# Nanobody swaps against a PadR-family regulator

The target is the transcription regulator PadR N-terminal domain-containing protein from the Terrabacteria group.

Target sequence: MTLPNPLEEVSGGLPRSFLRSCLLLLIAEKPSYGYDLQEGLNALGMVNADPGGLYRTLRSMEHDGLVASVWDSSEVGPPRRVYSLTEDGMDWLHAWAGAHAETRRILGSFLERYADVDASKPL

Starting nanobody, numbered sequentially along the chain: QLQLVESGGGLVQAGGSMRLSCAASGTDSEYAIGWHRQAPGKQRELVAKILLSYEKYDDSVKGRFTISRDNTKNTVYLQMNSLKVEDTAVYYCAAKTGPGGSRYYWGQGTQVTVSS

This is the structural model for those sequences.
């Protein structure tokens, strides 16, 4: 039996867990509305992210105890859901940050070795 | 189903060392896994946990206990050094997995007794 490898799930080069870790980061920077999170994901380079997928992921993360949400009616307009990190959410953010740093190191090593291959085959 | 099997407990003299093991089976999903302990008459408390490579410790054991994971054996270890009588407790391996992140899986527990 072969279990899914997160890297195998990313036809654009990003692991499946990357969405969740980006959301943890954005919420850690400030408590955030879902709208703000969509913009934050776009700014991180996750353009064309599925809005329905975003909200499903936030609900899953809340169910998993990584984030908490409350209704905020302090601003003009309809009440909006504000997300904040739980202690578990912060712990997982630290864990994913470490994993991403290791991925960056591995990708750097890959690209250095690729450059050597490319340079050794001039034409 | 995630299943957890602990081993390594027993009797040890204060100042001594002991290593607990927790073998996990039944999933390759990401999970937080760690150790809790319960002393007589007290509530169960987190001792240490590991999330990928991130380690977190209760202040009472920091510097004395080390959690580690061997992914090739799907096993988590708790190395306990400089043991004190107050470390006496039943130690439980626990993991939190799956889309229902509120779901905990617990081992049966292993007794650690530190004698003065």
């Amino acid at each position: 039996m072969t279990l899914p490898n997160p890297l195998e799930e990313v036809s654009g080069g990003l692991p499946r867990s990357f969405l969740r870790s980006c959301l943890l980061l954005l919420i850690a920077e400030k408590p955030s509305y879902g709208y703000d999170l969509q913009e934050g994901l776009n700014a991180l380079g996750m353009v064309n992210a599925d809005p329905g997928g975003l909200y499903r992921t936030l609900r899953s993360m809340e169910h998993d105890g990584l984030v908490a949400s409350v209704w905020d009616s302090s601003e003009v307009g309809p009440p909006r859901r504000v997300y904040s990190l739980t202690e578990d959410g912060m712990d997982w953010l630290h864990a994913w940050a470490g994993a991403h740093a290791e991925t960056r190191r591995i990708l750097g090593s890959f690209l250095e070795r690729y450059a050597d291959v490319d340079a050794s085959k001039p034409l | 189903q995630l299943q957890l099997v602990e081993s390594g407990g027993g009797l040890v003299q204060a100042g001594g060392s002991m290593r607990l093991s927790c073998a996990a089976s039944g999933t390759d999903s990401e999970y937080a896994i760690g150790w809790h302990r319960q002393a007589p008459g007290k509530q169960r408390e987190l001792v240490a946990k590991i999330l990928l490579s991130y380690e977190k410790y209760d202040d009472s054991v920091k510097g004395r206990f080390t959690i580690s994971r061997d992914n090739t054996k799907n096993t988590v270890y708790l190395q306990m050094n400089s043991l004190k009588v107050e470390d006496t407790a039943v130690y439980y391996c626990a993991a939190k997995t799956g889309p229902g992140g509120s779901r905990y899986y617990w081992g049966q527990g292993t007794q650690v007794t530190v004698s003065s």

All structures and binding outcomes here come from computation, not from experiment.

## CDR2 and the acidic face of the target helix

Would p.Lys56Asn + p.Lys96Asn be expected to mature affinity?

No, predicted affinity erodes severely. In the starting design, Lys56 in CDR2 forms salt bridges with target Glu87 and Asp91, while Lys96 in CDR3 pairs with target Asp88. Asparagine is shorter and uncharged, and the mutant finds no reliable binding position. Lost charge pairing is the likely cause, though the cost cannot be divided between the swaps. The starting design remains the current lead.

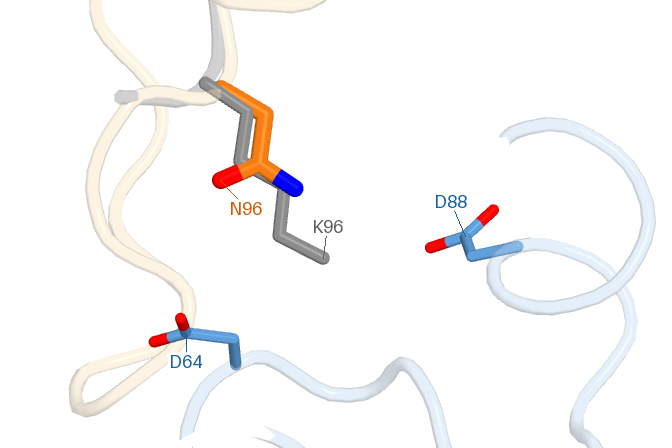
The p.Lys96Asn swap, laid onto the earlier pose near target Asp64 and Asp88, with the old side chain gray, the new one orange and target residues blue. These views use one predicted model apiece and draw its polar contacts as dashes; a bond that most other predictions lack is treated as absent in the text.

Does p.Tyr54Ile sacrifice predicted binding strength?

Yes, a great deal of predicted strength is sacrificed. Tyr54 in CDR2 lies against target Asp91, His94 and Ala95, and with isoleucine in its place the complex cannot be modelled with confidence. This swap stands alone, so position 54 clearly matters. A short, branched side chain probably cannot cover the helix surface as the flat ring does.

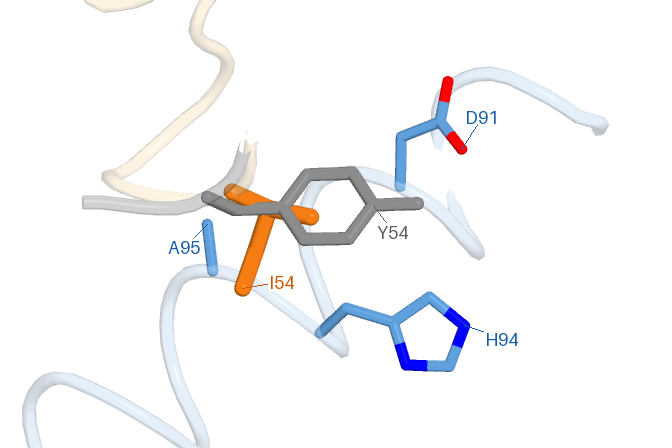
The p.Tyr54Ile swap, laid onto the earlier pose beside target Asp91, His94 and Ala95.

Is the p.Tyr54Leu + p.Pro99Leu mutant worth pursuing for binding?

No, it is predicted to bind far worse, and its placement on the target is uncertain. Pro99 in CDR3 only grazes target Asp64 in the current lead, so suspicion falls mainly on the loss of binder Tyr54. Leucine keeps hydrophobic character there but has neither ring nor hydroxyl. An effect of removing proline cannot be excluded.

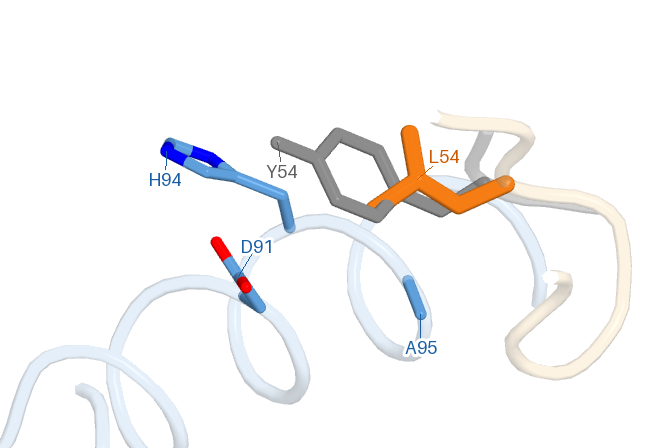
The p.Tyr54Leu swap with target Asp91, His94 and Ala95.

Would p.Leu51Tyr + p.Tyr54Leu count as affinity-maturing in the predictions?

No, computed affinity falls sharply. Leu51 in CDR2 normally rests on target Asp91 and Trp92, close to binder Tyr54. Exchanging the two side chains preserves the loop's composition, yet no dependable complex emerges. A tyrosine at 51 does not make up for the one removed from 54, and its bulk may cause trouble of its own.

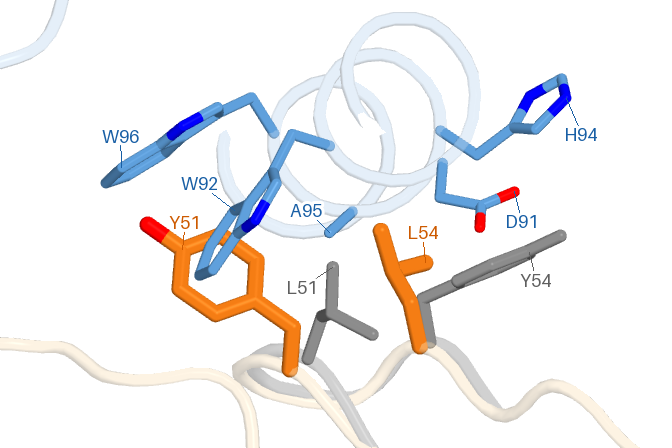
The p.Leu51Tyr + p.Tyr54Leu swaps, laid onto the earlier pose with target Asp91, Trp92, His94, Ala95 and Trp96.

## CDR3 near target Asp64, and CDR2 along the helix

Does p.Gly100Gln + p.Ser102Thr sacrifice modelled binding strength?

No, predicted strength is roughly preserved. In CDR3, Gln100 only brushes target Asp64, as the glycine does. Thr102 settles against Asp64, where the serine has just a faint contact with target His63. This edge of the interface seems to accept larger polar side chains without rewarding them, and neither swap is kept.

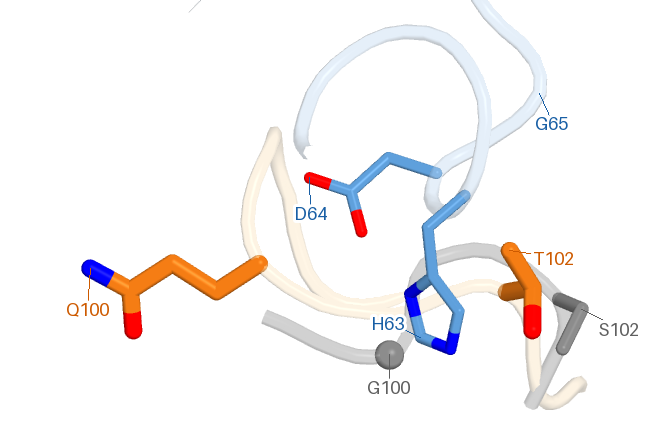
The p.Gly100Gln + p.Ser102Thr swaps near target His63, Asp64 and Gly65, with the old binder laid onto the new pose.

Is p.Gly98Lys + p.Gly101Ile worth pursuing?

Not for binding, which is predicted to be about unchanged. In CDR3, Lys98 finds no lasting partner and Ile101 merely skims target Asp64, like the glycines they replace. Elsewhere, binder Tyr31 gains packing and a hydrogen bond with target Trp92, and binder Gly100 makes a backbone-to-backbone hydrogen bond with Asp64. Why these additions bring no benefit is unclear, and the current lead stays.

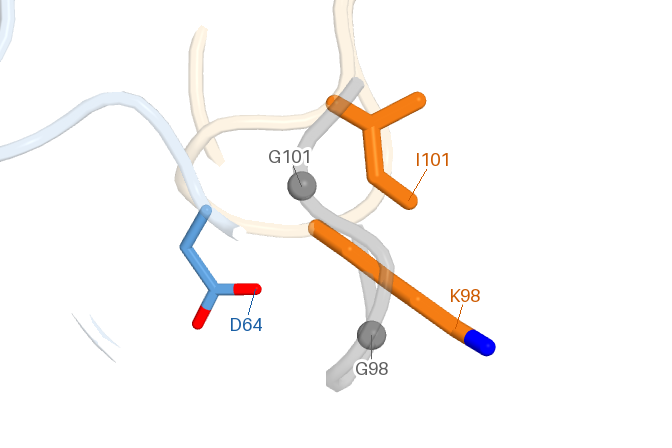
The p.Gly98Lys + p.Gly101Ile swaps with target Asp64.

Would p.Tyr54Gln + p.Pro99Thr be predicted to mature affinity?

No, it erodes predicted affinity heavily and leaves no trustworthy pose. Glutamine can form hydrogen bonds, but it lacks the broad face that binder Tyr54 presents to target Asp91, His94 and Ala95. Polarity alone appears to be a poor substitute, although the swap at binder position 99, on the fringe of target Asp64, may contribute.

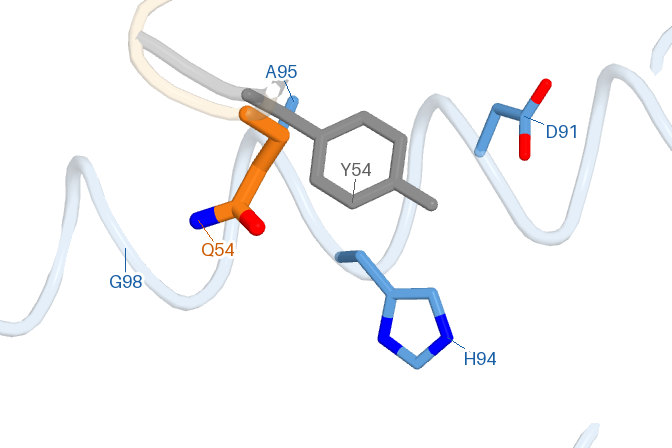
The p.Tyr54Gln swap with target residues Asp91, His94, Ala95 and Gly98.

Does p.Gly98Phe + p.Pro99Gly give up predicted binding strength?

No, modelled strength improves. Binder Gly98 has no steady contact, whereas Phe98 reaches target Asp64, Leu66 and Trp92. Binder Gly99 replaces proline's glancing contact with a backbone hydrogen bond to Asp64, and binder Ser102 now leans on that aspartate too. The ring plausibly covers hydrophobic surface while glycine lets the loop adjust, but neither swap is tested alone. This mutant becomes the current lead.

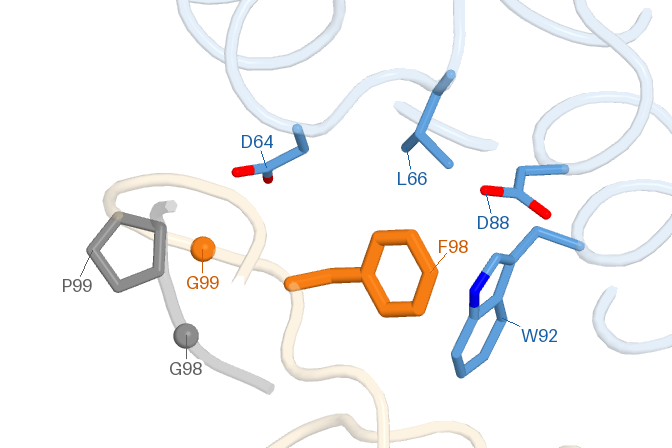
The p.Gly98Phe + p.Pro99Gly swaps near target Asp64, Leu66, Asp88 and Trp92, with the old binder laid onto the new pose.

Is the p.Leu52Ser mutant worth pursuing for binding?

No, it is expected to bind worse. Leu52 in CDR2 nestles among target Trp92, Ala95 and Trp96, while serine scarcely reaches Ala95. Binder Leu51 picks up contact with Ala95, but binder Lys56 loses its packing against target Asp91. A small polar side chain probably leaves this hydrophobic patch poorly covered, so leucine stays.

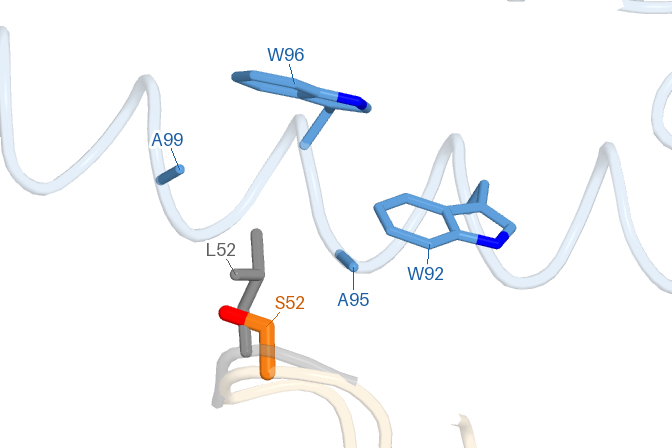
The p.Leu52Ser swap with target Trp92, Ala95, Trp96 and Ala99.

Would p.Tyr54Ser + p.Ser102Asn mature the computed affinity?

No, predicted affinity drops steeply. In the current lead, binder Tyr54 covers target Asp91, His94 and Ala95, and binder Ser102 sits against target Asp64. The mutant cannot be placed reliably. Serine's small size at 54 is the likelier problem, given the earlier losses there, although Asn102 may share the blame.

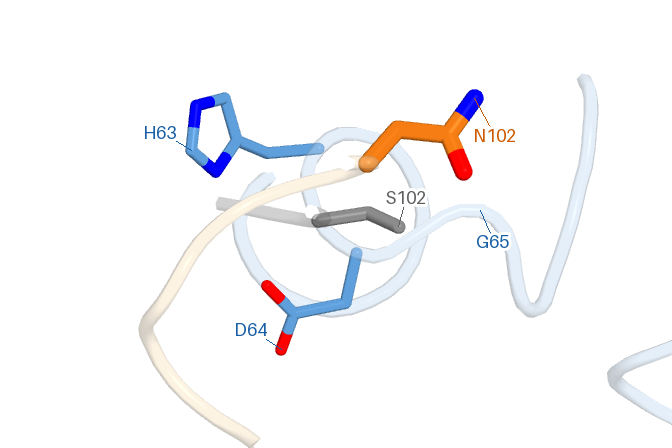
The p.Ser102Asn swap with target His63, Asp64 and Gly65.

Does p.Lys96Leu + p.Phe98Ile sacrifice computed binding strength?

No, predicted strength holds about level. Binder Leu96 gives up the salt bridge to target Asp88. Binder Ile98 keeps contact with target Asp64 and Trp92 but trades Leu66 for Trp96, which binder Leu52 releases. Meanwhile, binder Glu30 gains a salt bridge to target Arg20, and the backbones of binder Ser102 and target His63 form a hydrogen bond. Gains may offset losses, so binder Lys96 is dispensable in this setting. The swaps are not carried forward.

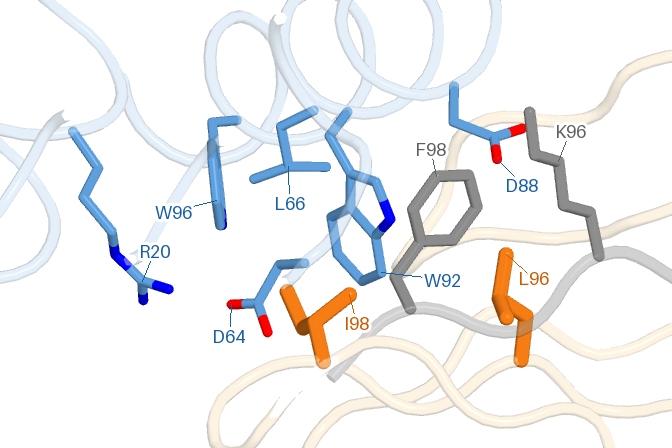
The p.Lys96Leu + p.Phe98Ile swaps with target Arg20, Asp64, Leu66, Asp88, Trp92 and Trp96.

Is p.Gly99Lys worth pursuing for binding?

Yes, it is predicted to bind better. Binder Lys99 loses glycine's backbone hydrogen bond to target Asp64 and hardly meets that residue, so its own contacts do not explain the gain. Around it, binder Gly100 and Gly101 gain backbone hydrogen bonds to target Asp64 and His63, respectively. Binder Phe98 trades Asp64 for target Asp88, and binder Ser102 stops resting on Asp64. A reseated loop, or general attraction to an acidic surface, could be responsible. The swap joins the current lead.

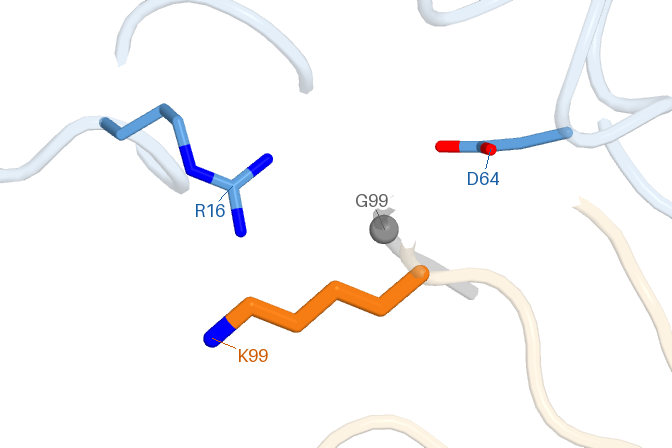
The p.Gly99Lys swap with target Arg16 and Asp64.

## CDR1 and the other loops around target Trp92

Would p.Glu30Trp + p.Tyr31Thr be expected to mature affinity?

Yes, it matures predicted affinity. Glu30 in CDR1 only skirts target Trp92 and Trp96, whereas Trp30 presses against them and also against target Arg20, Leu24 and Leu66. Binder Thr31, like the tyrosine, makes little contact with Trp92. Binder Ser29 now meets target Trp96, and backbone hydrogen bonds link binder Phe98 to Arg20 and binder Ser102 to target Asp64, replacing those from binder Gly100 and Gly101. The large indole looks like the main contributor, though this pair of swaps cannot establish that. Both enter the current lead.

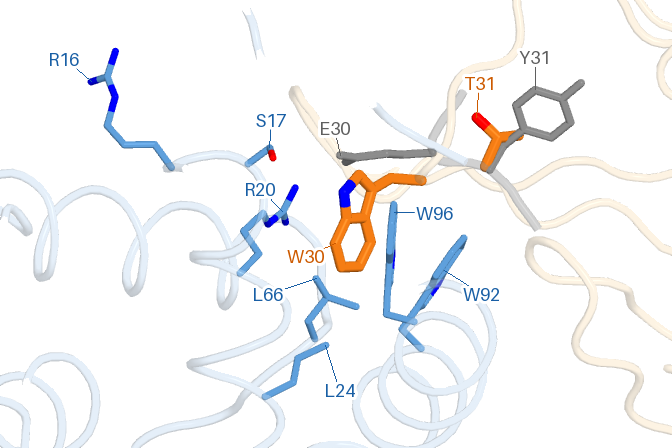
The p.Glu30Trp + p.Tyr31Thr swaps with target Arg16, Ser17, Arg20, Leu24, Leu66, Trp92 and Trp96.

Does p.Ser29Gly sacrifice predicted binding strength?

Yes, the modelled loss is large. Binder Gly29 loses serine's contact with target Trp96, and the nanobody shifts position. Binder Trp30 comes away from target Arg20, Leu24 and Leu66, while binder Thr31 settles onto target Trp92. Glycine's flexibility may keep CDR1 from holding its tryptophan in place, and the serine is retained.

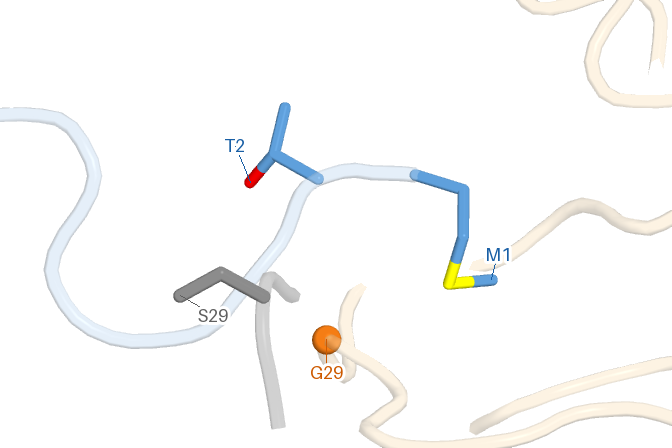
The p.Ser29Gly swap near target Met1 and Thr2, with the old binder laid onto the new pose.

Is the p.Thr31Arg + p.Phe98Tyr mutant worth pursuing for binding?

No, it is computed to bind much worse. Binder Arg31 makes firmer contact with target Trp92 than threonine does, but binder Tyr98 only grazes target Asp64. Gone are phenylalanine's contacts with target Leu66, Asp88 and Trp92 and its backbone hydrogen bond to Arg20. Binder Ser29 also leaves target Trp96, and binder Trp30 leaves target Arg20 and Leu24. Either the added hydroxyl or the long arginine could disturb this cluster, and neither is kept.

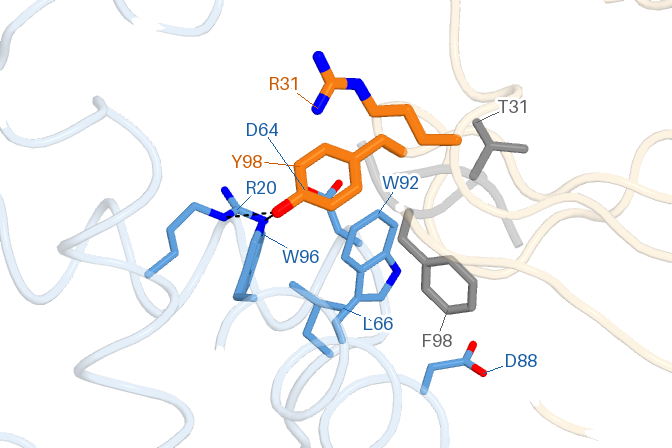
The p.Thr31Arg + p.Phe98Tyr swaps with target Arg20, Asp64, Leu66, Asp88, Trp92 and Trp96.

Would p.Tyr54Asn + p.Phe98Tyr count as affinity-maturing in the predictions?

No, expected affinity erodes drastically, and no binding position is well supported. Asparagine removes the binder's ring from target Asp91, His94 and Ala95, while tyrosine adds a polar group to the ring that lies against target Leu66 and Trp92. The change at 54 could account for the whole loss, so this says little about binder Tyr98 alone.

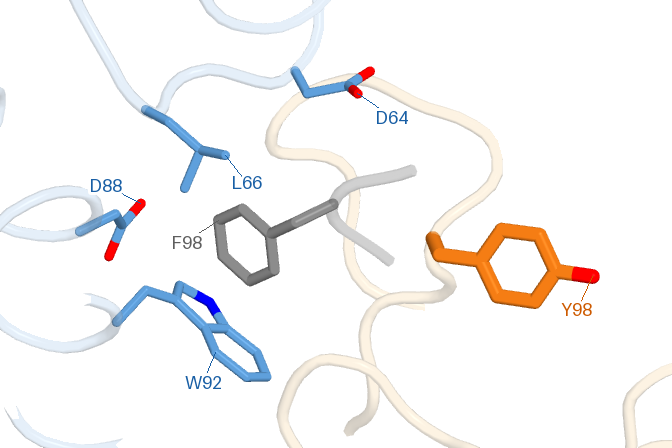
The p.Phe98Tyr swap, laid onto the earlier pose with target Asp64, Leu66, Asp88 and Trp92.

Does p.Trp30Val sacrifice modelled binding strength?

Yes, predicted strength falls a long way. Binder Trp30 spans target Arg20, Leu24, Leu66, Trp92 and Trp96, but valine holds no steady contact. Binder Ser29 loses Trp96, and binder Phe98 loses Leu66 and its hydrogen bond to Arg20. New packing of binder Thr31 on Trp92 does not compensate. This single swap suggests that position 30 needs size and reach as well as hydrophobicity, and the current lead stands.

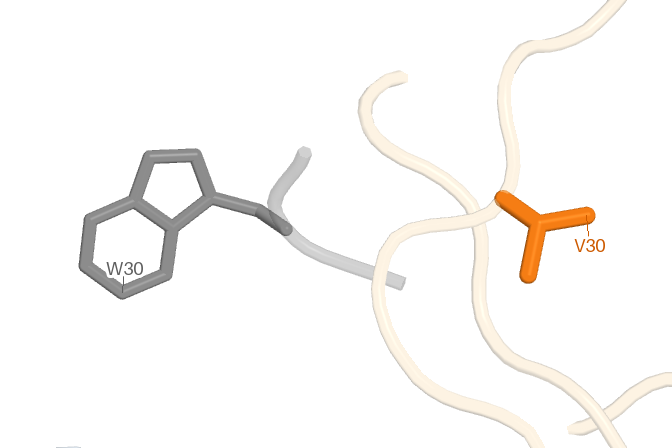
The p.Trp30Val swap, with the old binder laid onto the new pose and no target residue close enough to draw.

## The whole interface

Which design comes out best?

It carries p.Glu30Trp + p.Tyr31Thr + p.Gly98Phe + p.Pro99Lys, with position 99 changed by way of glycine. It is predicted to bind far better than the starting nanobody, and its interface is modelled with confidence.

Final sequence: QLQLVESGGGLVQAGGSMRLSCAASGTDSWTAIGWHRQAPGKQRELVAKILLSYEKYDDSVKGRFTISRDNTKNTVYLQMNSLKVEDTAVYYCAAKTFKGGSRYYWGQGTQVTVSS

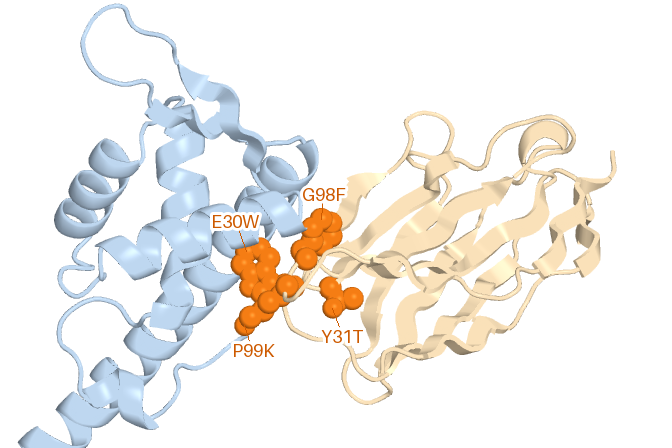
The final complex, with the target pale blue, the binder pale orange and side chains that differ from the start as orange spheres.

What does this target want from a binder?

The predictions favor broad aromatic and hydrophobic coverage around target Trp92. On the binder, that means tyrosine at 54, leucine at 52 beside the retained Leu51, tryptophan at 30 supported by Ser29, and a nonpolar side chain at 98. Phenylalanine fills that last role, though isoleucine is tolerated in one combination.

They also favor binder lysines at 49, 56 and 96 facing target Glu87, Asp88 and Asp91, although Lys49 is untested and Lys96 can be replaced when other contacts change. Near target Asp64, they favor lysine over glycine at binder position 99, with backbone hydrogen bonds from binder Gly101 and Ser102. The larger side chains tried at 100 to 102 bring no predicted gain.

Above all, the predictions argue against replacing binder Tyr54, shrinking Trp30, putting glycine at 29 or making 52 small and polar. Neutralizing binder Lys56 and Lys96 together is also disfavored, while Arg31 and Tyr98 remain suspect on the evidence of paired swaps only.